# Side-chain changes in a minibinder modelled against CsoR

## The starting design and its contact surface

The starting design is a 94-residue minibinder that lays its second and third helices against a largely helical surface of CsoR, a copper-sensing transcriptional repressor from Bacillota. All structures and outcomes described here are computed predictions, with no experimental test behind them.

Target sequence: MNEAKMKAANKLKTARGQLDGIIKMIEEDRYCVDVSTQILSSIGLLKKANIDILNSHIRSCVATAILEGEDHGEAKIEEIINIIDKYIK

Starting binder sequence: SKKLKKLIKKVKKKVKKKAKKAKKKIKKSDDPEEVAVEFMKQLLEIIFNDIIEAVKKNNFSEEDKKEIKKFIRDLLKTNFRKFLRAVKEKLASQ

Binder helix 2 runs along target I51, L54, I58 and V62 and reaches target I84, Y87 and I88. Helix 3 covers the target from C61 to I88, combining nonpolar contacts with salt bridges to target E74 and E78. Each candidate is made from, and compared with, the best design so far, called the parent. Mutations always refer to the binder, and target residues are labelled as such.

## The nonpolar face and its borders

V55F leaves computed binding essentially unchanged. Valine at this helix 2 position rests against target I88, and the larger phenylalanine finds only the same partner. The mutation is not kept.

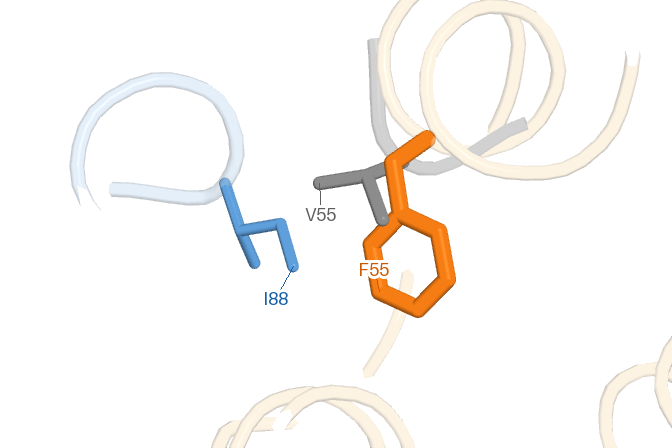
V55F beside target I88, with the old side chain in gray, the new one in orange and target residues in blue. The close-ups each come from a single predicted structure, whose polar contacts are dashed; only those that persist from model to model count as bonds in the text.

With F48T/L84F, the modelled interface deteriorates. Binder F48 spans target I51, L54, I84 and Y87, whereas the small, polar threonine only grazes I51. On helix 3, F84 keeps the leucine's contacts with target A65 and E70 and adds I66. The loss of nonpolar bulk at position 48 is a plausible cause, although the two effects are not separated.

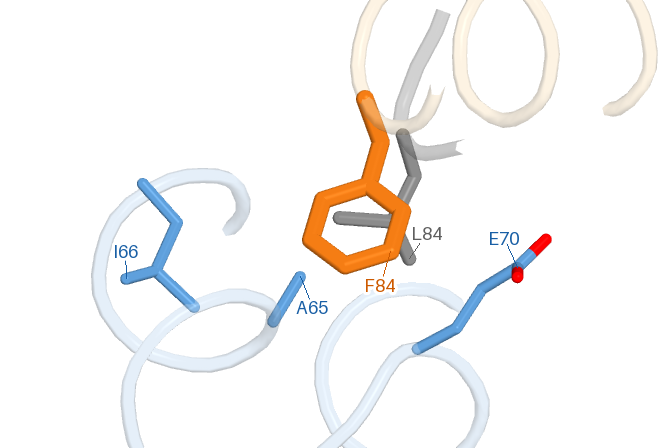
L84F with target A65, I66 and E70.

F48M/K69T is predicted to be tolerated, without a gain. Methionine retains target I51 and Y87 but gives up L54 and I84. On helix 3, threonine replaces the lysine's packing against target D85 and I88 with a hydrogen bond to D85. Binder I52 also reaches target I84, which may offset part of the loss.

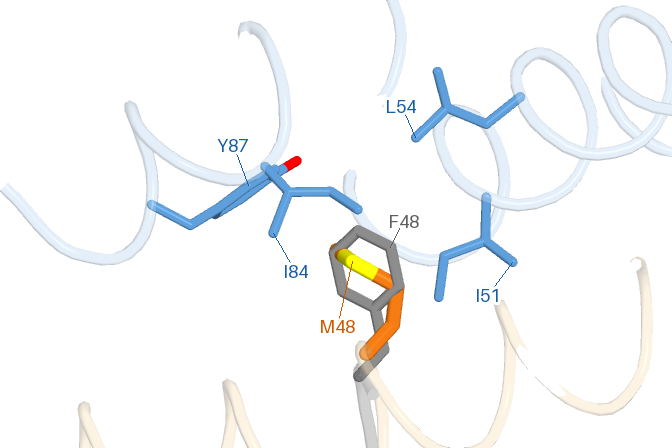
F48M among target I51, L54, I84 and Y87.

M40W comes out level with the parent in the prediction. Tryptophan keeps the methionine's contact with target I58 and extends to V62, but binder E33 and V37 lose their hold on that valine, and E33 also leaves target I66. The ring appears to redistribute packing more than add to it.

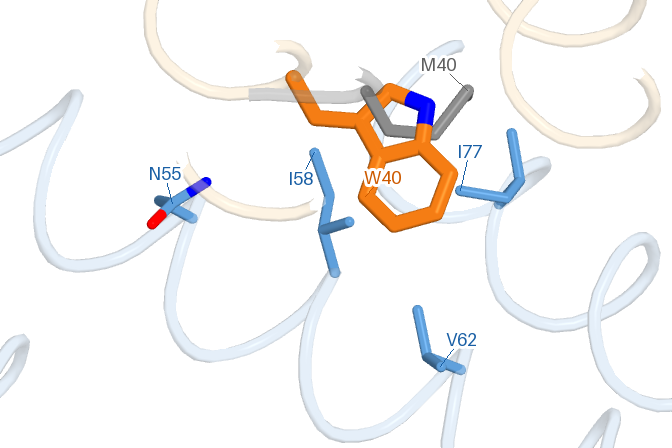
M40W with target N55, I58, V62 and I77.

Computed binding goes down with L44Y. The leucine, on helix 2, touches target L54, and tyrosine additionally reaches target I58 and I80, while binder F48 loses target I51. A bulky ring with a polar hydroxyl may fit poorly among these aliphatic side chains, despite its longer reach.

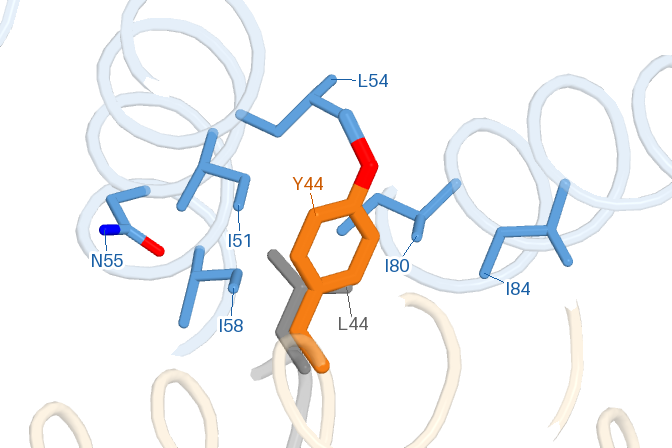
L44Y with nearby target residues, including L54, I58 and I80.

L44W/F48L comes out behind in the prediction. Tryptophan spreads from target L54 to I58, I80 and I84, while L48 keeps only target Y87. Binder M40 and I47 lose their contacts with target I58 and I84, respectively, suggesting that the indole displaces its neighbours. Either mutation could contribute to the decline.

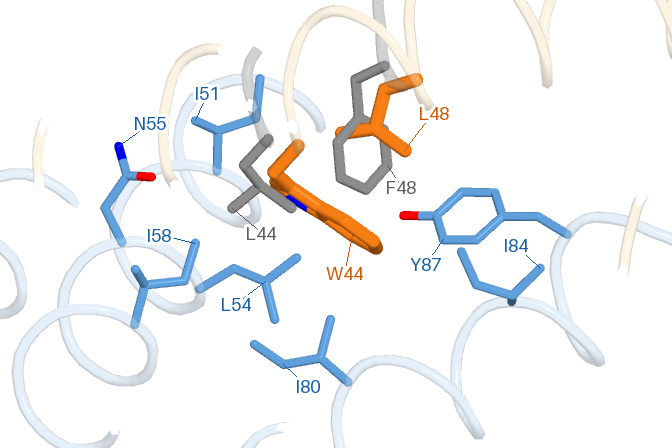
L44W/F48L with target residues including L54, I58, I80, I84 and Y87.

K77L makes little difference to computed binding. This helix 3 lysine forms a salt bridge with target E78 and lies against I81. Leucine gives up the charge pair and packs against target E74, I77 and I81, apparently an even exchange.

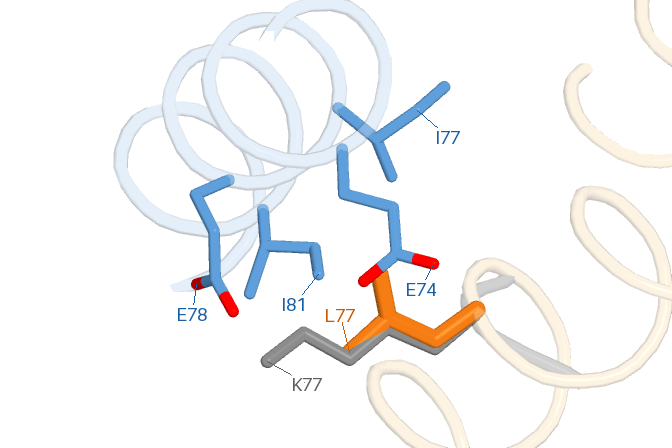
K77L facing target E74, I77, E78 and I81.

On its own, F48M is predicted to be tolerated. Of the phenylalanine's partners, only target Y87 remains, and a salt bridge appears between binder E53 and target K47. The contacts do not fully explain why shedding so much packing costs so little, but an aromatic ring seems dispensable here.

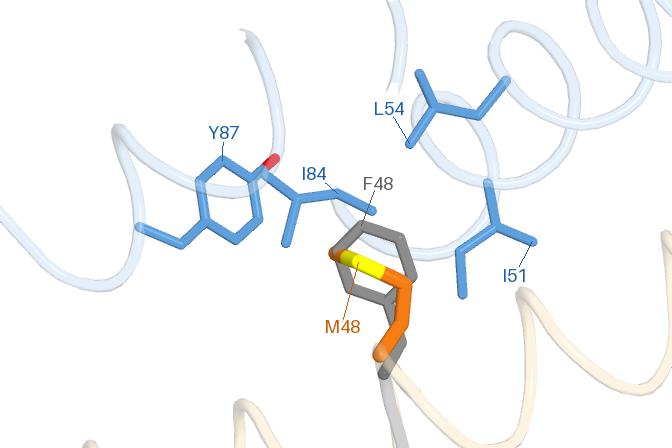
F48M shown with target I51, L54, I84 and Y87.

L44G is predicted to be damaging. Glycine loses the leucine's contact with target L54 and makes no stable replacement, and it may also weaken the helix. Together with the aromatic substitutions, this suggests that position 44 suits a medium-sized aliphatic side chain. The starting design is still the parent.

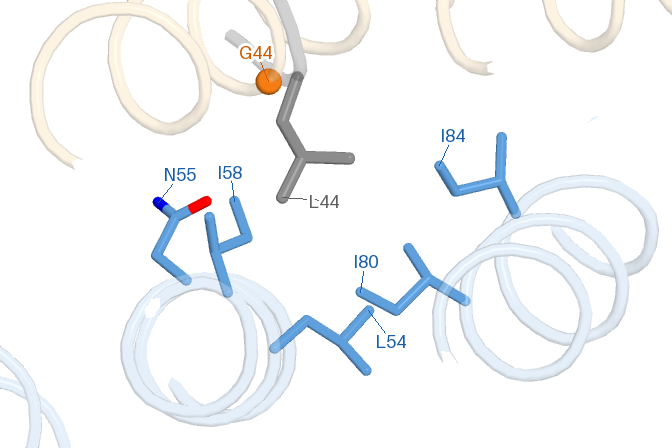
L44G with target L54, N55, I58, I80 and I84.

## Around target N55 and along binder helix 3

With K41Q/K77F, the modelled interface improves. Binder K41 lies against target N55 and I58, close to the like charge of target R59. Glutamine preserves the packing, removes that charge and hydrogen-bonds to the backbone of target N55, a residue to which binder E45 also gains a hydrogen bond. At position 77, phenylalanine trades the salt bridge for packing across target E74, I77, E78 and I81. Reduced repulsion and broader packing could both help, and neither mutation is tested alone. This candidate becomes the parent.

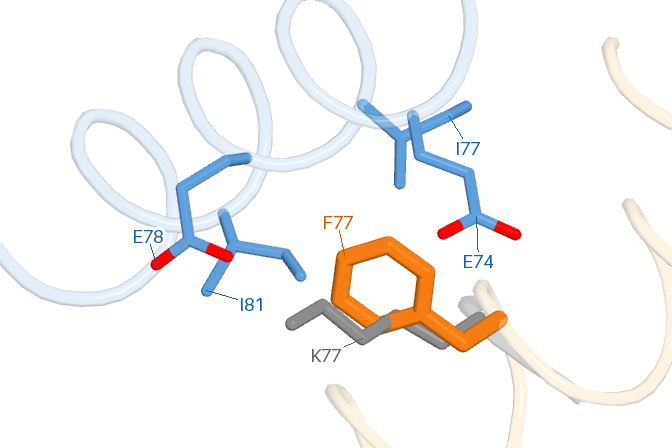
K77F against target E74, I77, E78 and I81.

Computed binding goes down sharply with E45I/F80P. Binder F80 nestles among target C61, V62, A65, G73, E74 and I77, while proline holds none of them steadily and is likely to distort helix 3. Isoleucine at position 45 cannot form the glutamate's hydrogen bond to target N55 and merely brushes target I51. The hydrogen bond from binder Q41 disappears too. Losing the enclosed ring is probably costly, but its share of the damage is not isolated.

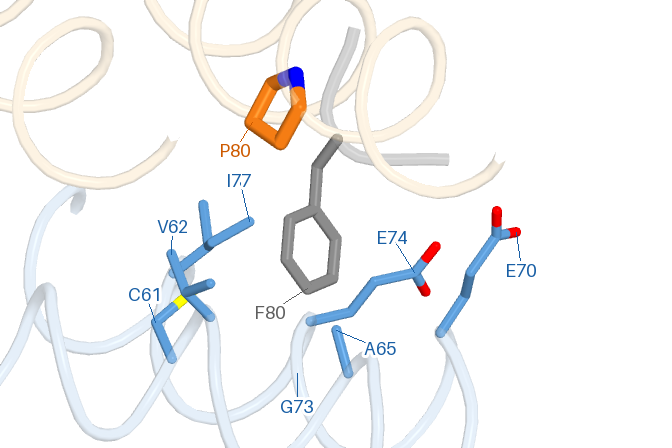
F80P amid target C61, V62, A65, E70, G73, E74 and I77.

L84S comes out behind the parent in the prediction. Leucine contacts target A65 and E70, whereas serine keeps only E70. Helix 2 contacts also shift, with binder M40 leaving target I58 and binder Q41 losing its hydrogen bond. A nonpolar side chain at position 84 may therefore help seat the binder as a whole.

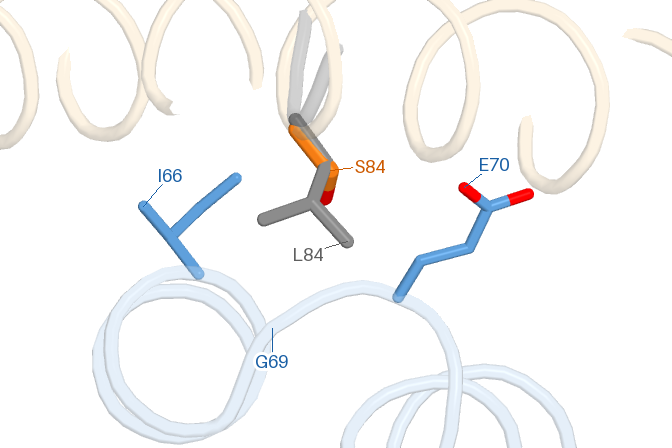
L84S near target I66, G69 and E70, with the old binder superimposed on the new pose.

The modelled interface deteriorates with Q41Y/K69R. Tyrosine lies against target I51 and N55 but lacks the glutamine's backbone hydrogen bond and its contact with target I58. Binder E45 also loses its bond to target N55. Arginine keeps target I88 and turns the lysine's contact with target D85 into a salt bridge. The disrupted bonding around target N55 may outweigh that new pair, though the mutations are not separated.

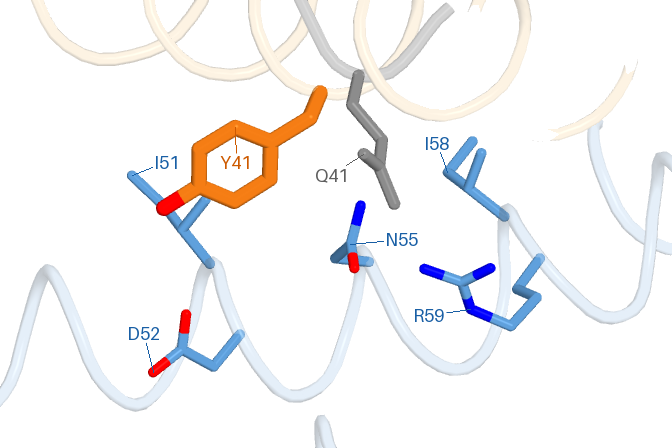
Q41Y with target I51, D52, N55, I58 and R59.

E33A/L76F is neutral in the prediction, and the parent stands. Alanine only skims target V62 and I66, against which the glutamate rests. Phenylalanine widens the leucine's contact with target I81 to include I77 and I84, while binder E45 loses its hydrogen bond. Gains and losses may cancel, or each may matter little.

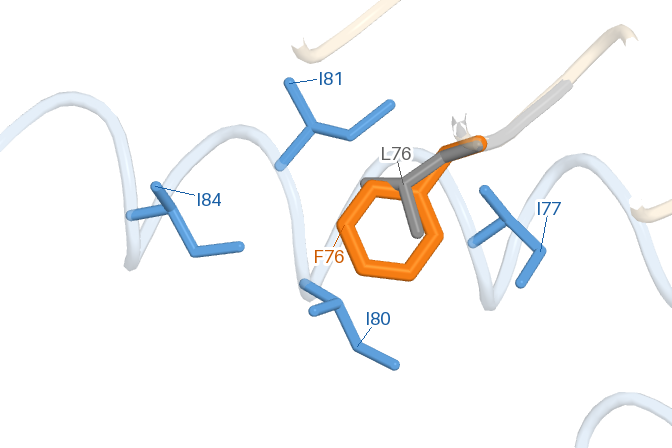
L76F facing target I77, I80, I81 and I84.

## The edge near target K47 and I88

K56E is predicted to be advantageous. The lysine on helix 2 places a positive charge near target K47, and glutamate forms a salt bridge with that residue instead. With no other contact changing, the switch from repulsion to attraction is the likely reason. K56E is carried forward into the new parent.

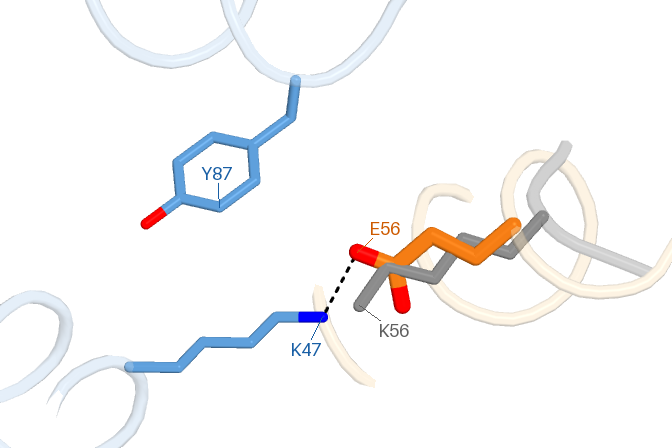
K56E beside target K47 and Y87.

Computed binding holds steady with I68F, which is not kept. Both isoleucine and phenylalanine make only glancing contact with target I88, so this helix 3 position seems too peripheral for added bulk to help.

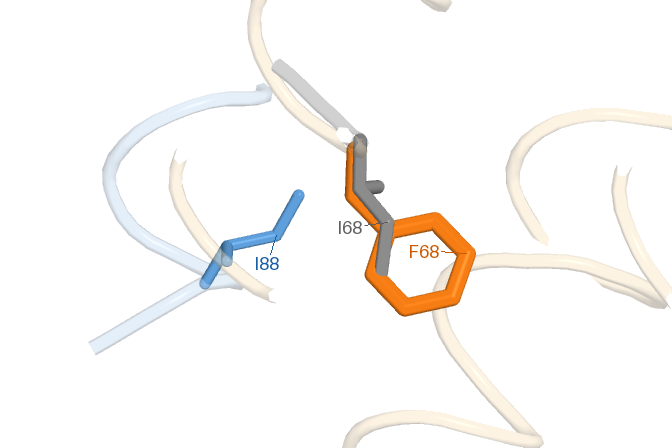
I68F near target I88.

E56D is predicted to be tolerated but brings no advantage, so glutamate stays. The shorter aspartate preserves the salt bridge with target K47, suggesting that charge matters more here than side-chain length.

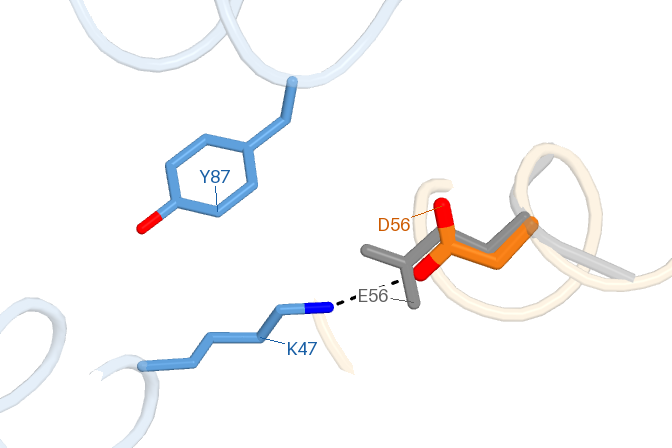
E56D beside target K47 and Y87.

## The whole interface

The best design overall carries K41Q/K56E/K77F. It comes out far ahead of the starting design in the prediction, and its interface is modelled with confidence.

Final binder sequence: SKKLKKLIKKVKKKVKKKAKKAKKKIKKSDDPEEVAVEFMQQLLEIIFNDIIEAVEKNNFSEEDKKEIKKFIRDLLFTNFRKFLRAVKEKLASQ

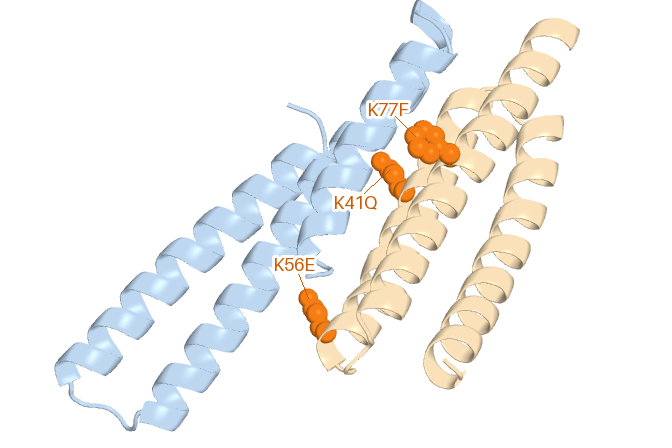
The final complex, with the target in pale blue, the binder in pale orange and side chains that differ from the start as orange spheres.

The predictions favor a binder that covers the nonpolar face of CsoR with well-fitted hydrophobic side chains. On helix 2, this means leucine at position 44 against target L54, and phenylalanine or methionine at 48 near target Y87. On helix 3, it means retaining F80 in the hollow around target V62 and I77, with L84 beside target A65.

Around that core, the predictions favor an acidic residue at binder position 56, opposite target K47. They also favor the pairing of a neutral, hydrogen-bonding glutamine at 41, near target N55 and R59, with phenylalanine at 77.

The changes to avoid, as modelled, are glycine or tyrosine at binder position 44, serine at 84 and a positive charge facing target K47. Tryptophan at 44, threonine at 48, tyrosine at 41 and especially proline at 80 are also suspect, although each is seen only alongside another mutation. Larger aromatic side chains at 40, 55 or 68 bring no computed benefit, so fit and matching charge appear to count for more than size.